User: The target is a bacterial DUF2200 domain-containing protein.

Target sequence: MQFGKVYPLLVSKAEKKGRTKEEADQIISWLTGYTAEAIEDAVQKQVTYGDFFRNAPRLNPNRKQIKGSVCGVRVEEIAEPLMQEIRYLDKLIDELPKERR

Starting nanobody: QVQLQESGGGLVQPGGSLRLSCAASGFISSIGMMSWVRQAPGEGREWVSSIQVGDDRTYYDDSVKGRFTIARDNVKNTLYLLMDSLKSDDTAVYYCTTLLFGRGGSEVWFVWGQGTQVTVSS

This is the structural model for those sequences.
Amino acid sequence: MQFGKVYPLLVSKAEKKGRTKEEADQIISWLTGYTAEAIEDAVQKQVTYGDFFRNAPRLNPNRKQIKGSVCGVRVEEIAEPLMQEIRYLDKLIDELPKERR
Amino acid sequence: QVQLQESGGGLVQPGGSLRLSCAASGFISSIGMMSWVRQAPGEGREWVSSIQVGDDRTYYDDSVKGRFTIARDNVKNTLYLLMDSLKSDDTAVYYCTTLLFGRGGSEVWFVWGQGTQVTVSS
Repeated sequence: MQFGKVYPLLVSKAEKKGRTKEEADQIISWLTGYTAEAIEDAVQKQVTYGDFFRNAPRLNPNRKQIKGSVCGVRVEEIAEPLMQEIRYLDKLIDELPKERR
Repeated sequence: QVQLQESGGGLVQPGGSLRLSCAASGFISSIGMMSWVRQAPGEGREWVSSIQVGDDRTYYDDSVKGRFTIARDNVKNTLYLLMDSLKSDDTAVYYCTTLLFGRGGSEVWFVWGQGTQVTVSS
């Protein structure tokens, strides 16, 4: 599964909440150490989700403090390492609040 | 609760320097990352630089690498952007933004400042 197929869905989720592509990029950057430019490069090069996480400049160790459910699954209980990394990102985007006035 | 206020913008000639400041008030220890984002007239927002809170690792867009320096003073809760060798392409409103986490990492916020204008022209 290519990261570039999922990335627009993550941005769309943020934008439906009144947030921006830049905010989605900053969450991805916090999690992985990629710059916004490197995220775009990964999308353009059609890297797999697996390679996206394996080549991350720095997976943030604080990501392990993320807890709770997304897609019916508690992220802290996921055993498969790549799936857990994917669900950390899903959880963070899902936790963005709608823009307040 | 959390407010950011940028300062230090102005009009400079090409090759000049500026230091932007972003004073944070109401901050608590939930800050994950602080960033500068800029927007030129008629263009979208463009990420410039970030610093991770905790280990102070820094990141730069390639267009500013070697010319801009991001720094943080954790005593004053102030973010800086030192801009050297300014070019006309750097003309933009510069925003300070922070990524915040809530209780146990279950909530995510962004806070944005009002922006400070940087104009580079001869």

Model: Every structure, gain, loss or lack of change discussed here is computed rather than measured.

User: Numbering each chain sequentially, what does M33→T do in the nanobody?

Model: M33, in CDR1, rests against target Q26 and W30. With threonine, predicted binding is much weaker than for the starting design, which remains the reference. The mutant cannot be placed reliably on the target; threonine may be too short to fill methionine's space.

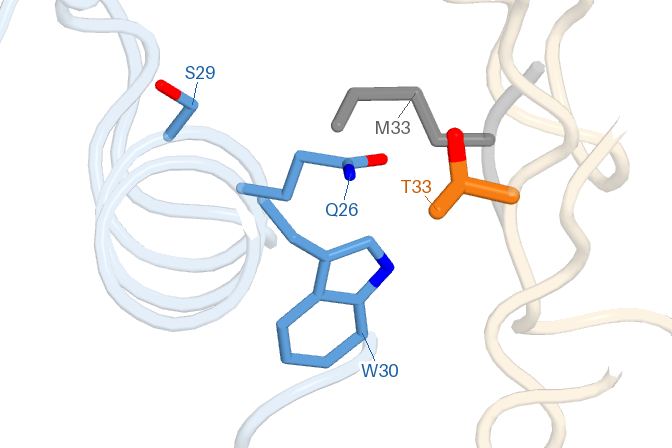
M33→T near target Q26, S29 and W30, with the old side chain gray, the new one orange and target residues blue. Dashes in these pictures mark polar contacts in a single prediction; a bond that most other predictions lack is treated as absent in the text.

User: What about F101→I with F110→H?

Model: Both are in CDR3, where F101 touches target W30 and F110 meets target E23, Q26, I27 and L96. The pair is expected to hurt badly. No dependable complex emerges, and although lost hydrophobic packing is a plausible cause, neither substitution can be singled out.

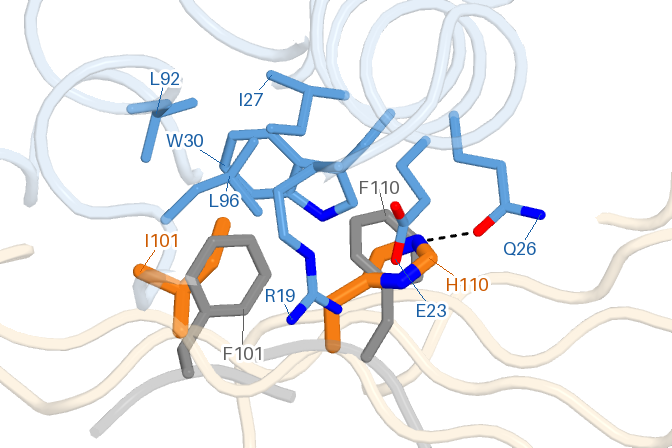
F101→I and F110→H with target E23, Q26, I27, W30, L92 and L96.

User: And R57→Y?

Model: R57, in CDR2, lies against target R58, bringing like charges together. Predicted binding is stronger, and this mutant becomes the reference. Tyrosine keeps the contact, probably benefiting from the removal of repulsion. Binder Q52 also gains a hydrogen bond to target W30, while binder Y59 settles against target S29 and bonds to its backbone.

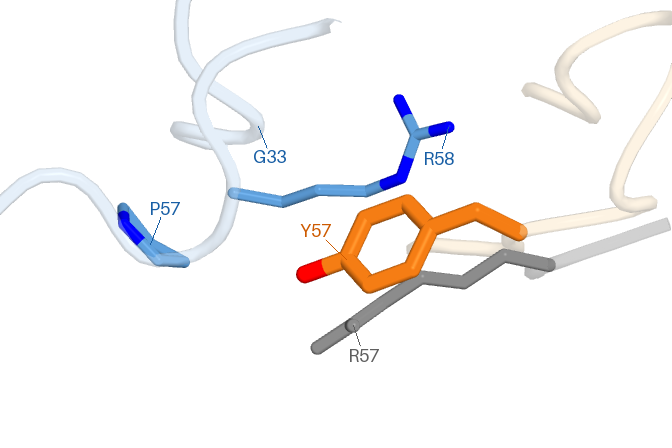
R57→Y beside target G33, P57 and R58.

User: How does S35→Q fare?

Model: S35, in CDR1, hydrogen-bonds to target Q26. Glutamine makes predicted binding far weaker. There is no trustworthy model of its contacts, but the longer side chain may not fit where serine does, even though both can form hydrogen bonds.

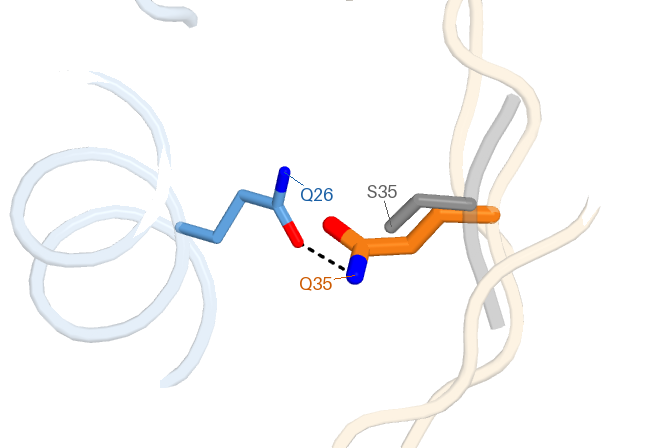
S35→Q beside target Q26.

User: What does F110→K do?

Model: It replaces the ring lying against target E23, Q26, I27 and L96, and is expected to hurt greatly. The mutant finds no reliable placement. Lysine could in principle pair with E23, but its charge probably suits the nonpolar I27 and L96 poorly.

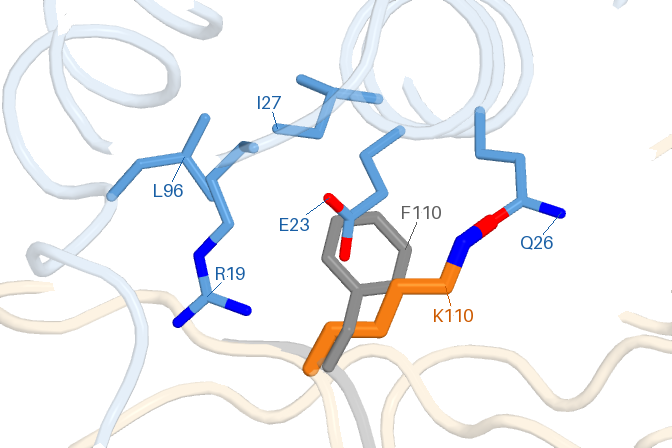
F110→K among target R19, E23, Q26, I27 and L96.

User: And L100→Q with E107→R?

Model: In CDR3, L100 has no consistent target contact and E107 only grazes target E95. Together the substitutions strengthen predicted binding, so both join the reference. Neither new residue engages the target more closely, but backbone hydrogen bonds appear from binder G104 to target K67 and from binder V108 to target E95. A more favorable charge near E95 or an altered loop shape could be responsible, though the effects cannot be separated.

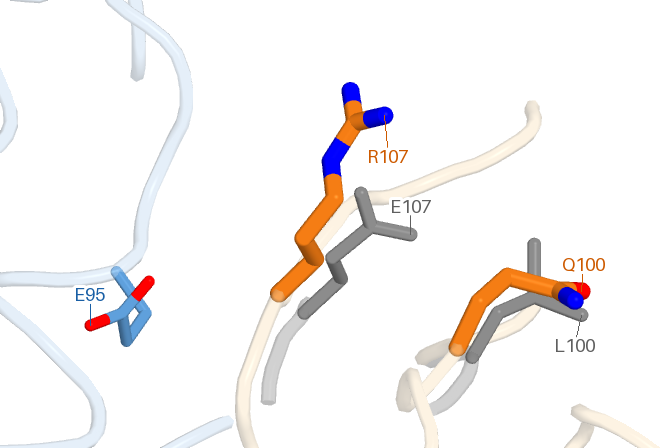
L100→Q and E107→R with target E95.

User: What happens with S106→T?

Model: S106, in CDR3, just brushes target E95. Predicted binding is about the same, and the reference keeps serine. Threonine lightly touches target K67 and E95. The backbone bonds of binder G104 and V108 disappear, suggesting that they are not decisive.

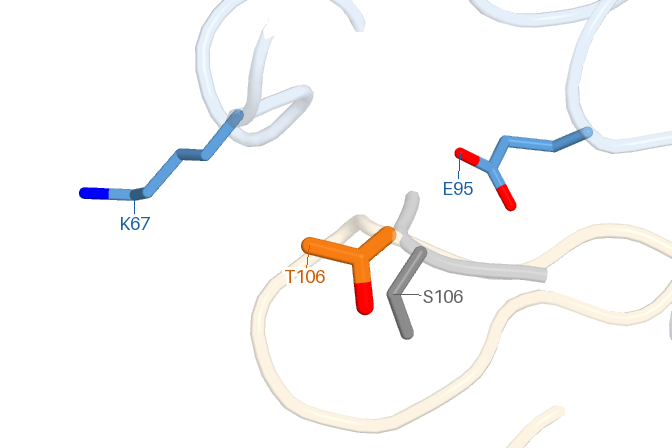
S106→T near target K67 and E95.

User: How about Q52→I?

Model: Q52, in CDR2, leans on target W30 and hydrogen-bonds to both W30 and N60. The prediction hardly moves, so glutamine stays. Isoleucine retains only the packing against W30. Burying a nonpolar side chain may offset the missing bonds.

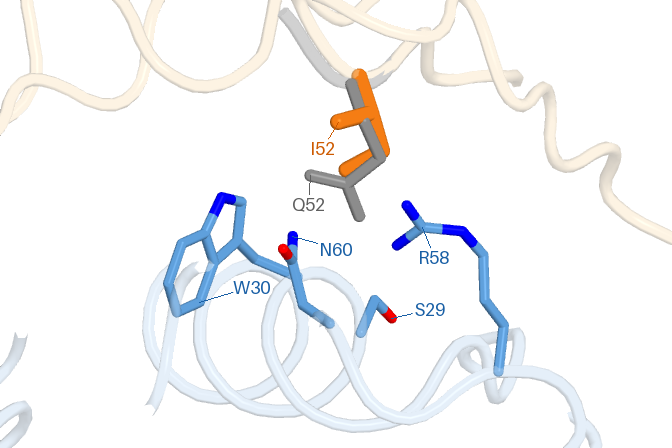
Q52→I with target S29, W30, R58 and N60.

User: And F110→N?

Model: The reference phenylalanine spans target E23, Q26, I27 and L96. Predicted binding is much weaker with asparagine. It touches E23 and hydrogen-bonds to Q26 but misses I27 and L96, and among other shifts binder S35 loses its own bond to Q26. A new polar contact apparently cannot replace the hydrophobic ones.

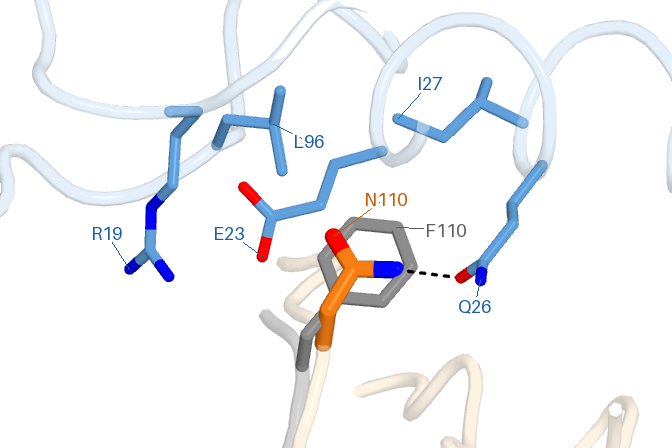
F110→N among target R19, E23, Q26, I27 and L96.

User: What about Y59→T with F101→N?

Model: Y59, in CDR2, contacts target S29 and T35 and bonds to the S29 backbone, while F101 now touches target W30 and L92. This mutant is expected to bind more weakly. T59 keeps only T35, and N101 only W30. Hydrogen bonds rearrange elsewhere, and binder V108 also loses target L92. Reduced packing probably matters, but either substitution could be the cause.

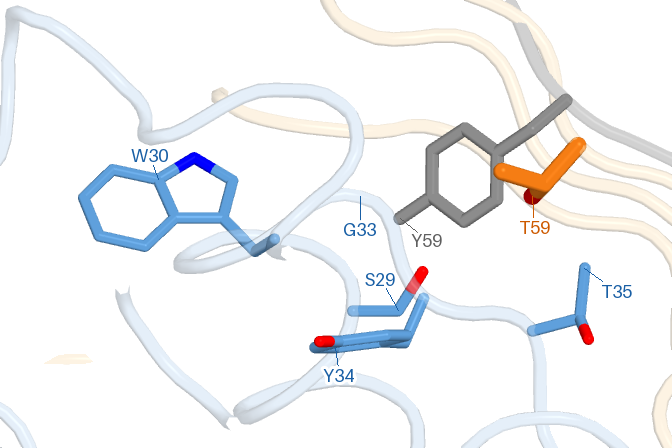
Y59→T near target S29, W30, G33, Y34 and T35.

User: What does G105→Y do?

Model: G105, in CDR3, scarcely reaches target K91 and E95. Tyrosine is expected to help and is carried into the reference. It lies against target W30, Q65, I66 and L92, probably covering a largely hydrophobic patch that glycine leaves open. Framework R45 also gains a salt bridge to target E23, while binder W109 loses contact with target P97.

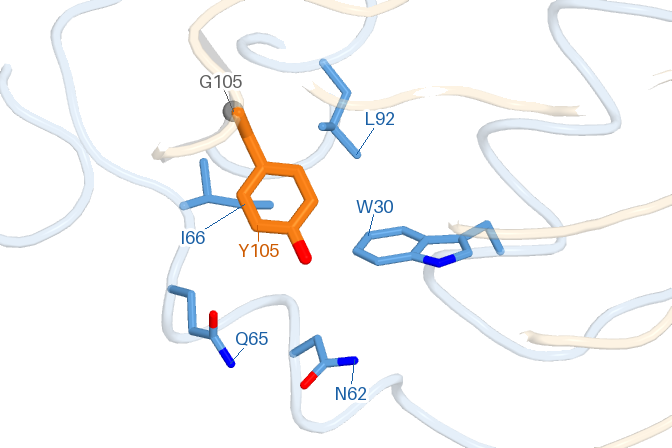
G105→Y with target W30, N62, Q65, I66 and L92.

User: And V108→M?

Model: V108, in CDR3, sits against target I27, L92, E95 and L96, with a backbone bond to E95. Methionine weakens predicted binding sharply. It keeps the nonpolar partners but loses E95, and binder F101 and Y105 both lose target L92. The longer side chain seems to disturb its neighbors' packing.

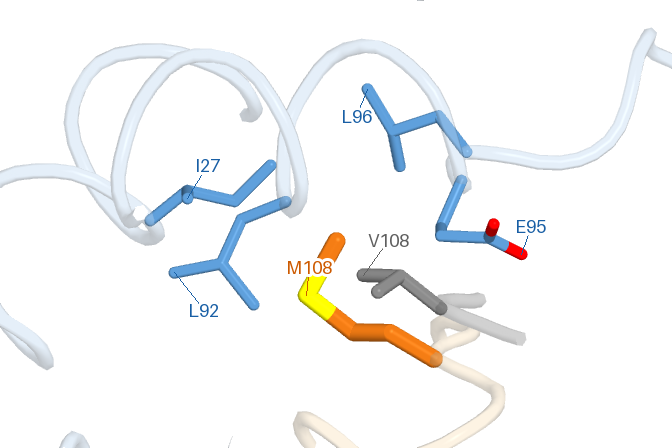
V108→M among target I27, L92, E95 and L96.

User: How does Y57→F with F101→W compare?

Model: Y57 rests on target R58, and F101 on target W30 and L92. Predicted binding is far weaker. The new rings keep those partners, but binder Y105 loses L92, and the binder's R45 salt bridge and V108 backbone bond vanish. Tryptophan may crowd CDR3, although a cost from removing the Y57 hydroxyl cannot be excluded.

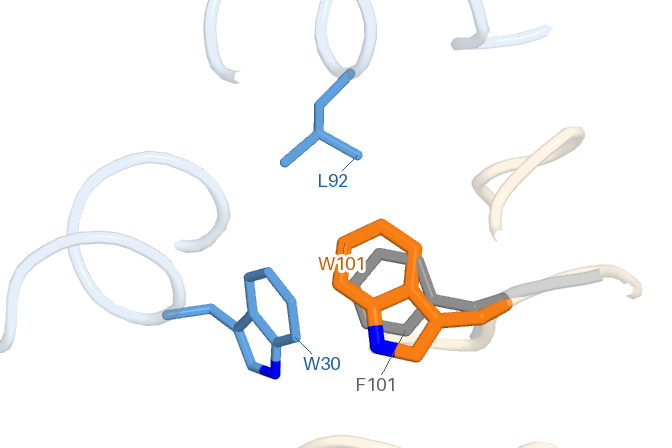
F101→W beside target W30 and L92.

User: What about G32→Y?

Model: G32, in CDR1, makes only glancing contact with target W30. The substitution is expected to hurt. Tyrosine engages W30 no better, and binder R45 loses its salt bridge to target E23. The local contacts offer no clear explanation.

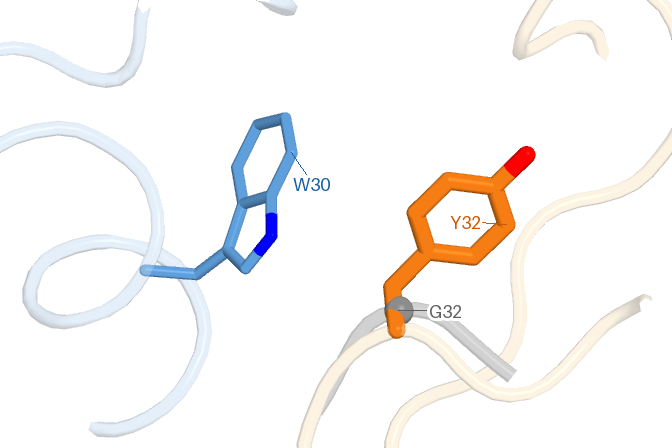
G32→Y near target W30.

User: And F110→A?

Model: In the current reference, F110 covers target E23, Q26 and I27. Alanine leaves predicted binding much weaker. It reaches only E23, and despite some new contacts elsewhere, binder S35, V37 and R45 lose their respective interactions with target Q26, E22 and E23. Alongside the other replacements here, this suggests that both bulk and hydrophobicity matter.

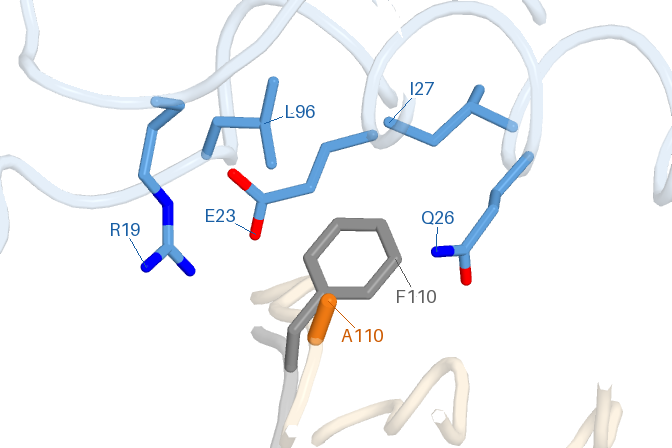
F110→A among target R19, E23, Q26, I27 and L96.

User: What happens with Y59→F?

Model: Y59 now touches target S29 and G33 and hydrogen-bonds to the S29 backbone. Predicted binding is essentially unchanged, so the reference retains tyrosine. Phenylalanine loses the bond but contacts target S29, G33, Y34 and T35, suggesting that ring packing can make up for the hydroxyl.

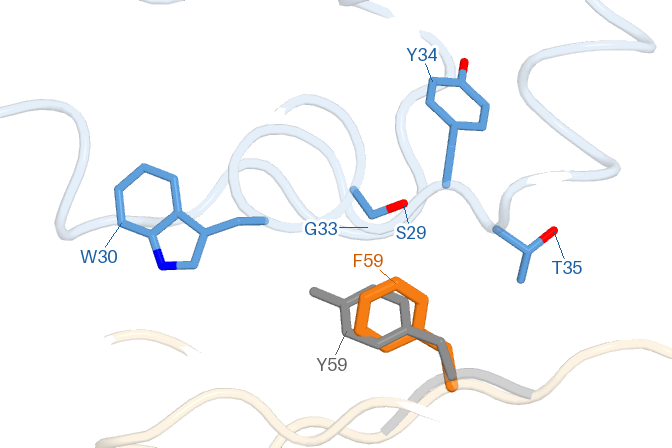
Y59→F near target S29, W30, G33, Y34 and T35.

User: How about D55→A with F101→T?

Model: D55, in CDR2, forms a salt bridge with target R58, and F101 lies against target W30 and L92. The combination is expected to hurt severely, and no reliable bound arrangement results. Losing the charge pair, the aromatic packing or both could account for it.

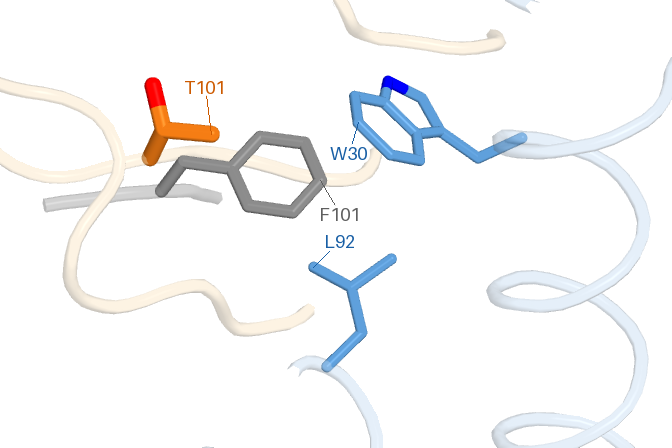
F101→T beside target W30 and L92.

User: And Y57→R with S106→T?

Model: Y57 contacts target R58, while S106 skims target E95. Predicted binding is weaker. Arginine again puts a positive charge beside R58, and threonine brushes target K67 and E95. Binder Y59 loses target S29, and binder R45 its salt bridge. Since S106→T alone is neutral in an earlier reference and R57→Y is expected to help, arginine is the likelier cause.

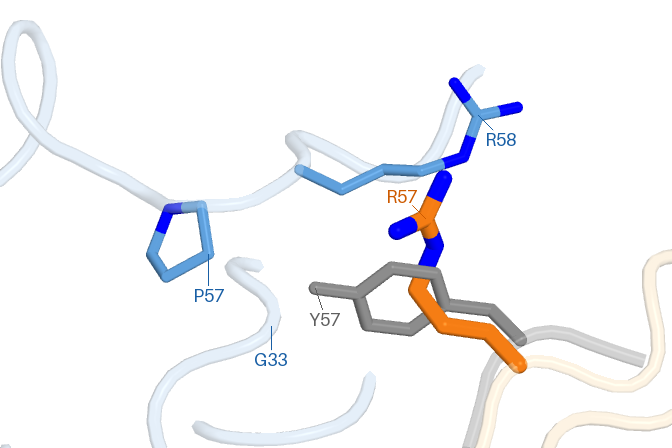
Y57→R beside target G33, P57 and R58.

User: Which design is best overall, and what does this target want from a binder?

Model: The best carries R57→Y, L100→Q, G105→Y and E107→R. Its predicted binding is far stronger than the starting design's, and its interface is modelled with confidence.

Final nanobody: QVQLQESGGGLVQPGGSLRLSCAASGFISSIGMMSWVRQAPGEGREWVSSIQVGDDYTYYDDSVKGRFTIARDNVKNTLYLLMDSLKSDDTAVYYCTTLQFGRGYSRVWFVWGQGTQVTVSS

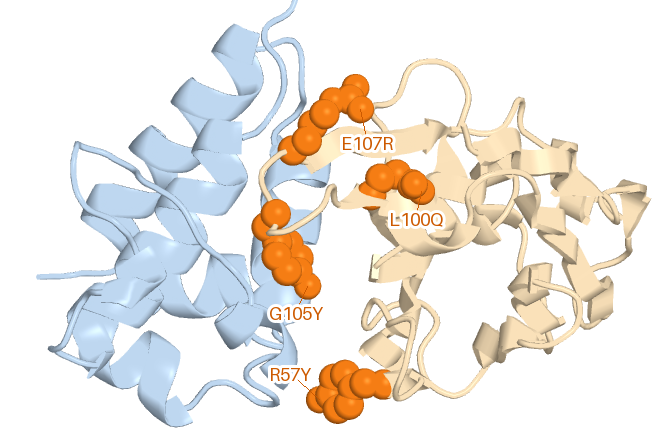
The final complex, with the target pale blue, the binder pale orange and side chains that differ from the start as orange spheres.

The predictions favor closely fitted hydrophobic packing around target I27, W30 and L92, supplied by binder M33, L99, F101, Y105, V108 and F110. They prefer phenylalanine at 110, tyrosine over glycine at 105, a long side chain at 33 and compact valine at 108. F101 also looks worth keeping, though it is only ever changed alongside another residue.

Among polar contacts, they favor a small serine at binder position 35 facing target Q26. Beside target R58 they favor an uncharged aromatic at binder position 57, with binder D55 supplying the opposite charge. Binder Q100 and R107 are favored as a pair, while position 52 tolerates isoleucine, 59 phenylalanine and 106 threonine.

The predictions argue against positive charge at binder position 57, small or polar residues at 110, longer side chains at 35 or 108, and tyrosine at 32. Added bulk seems useful where there is open target surface to cover, and costly where the fit is already close.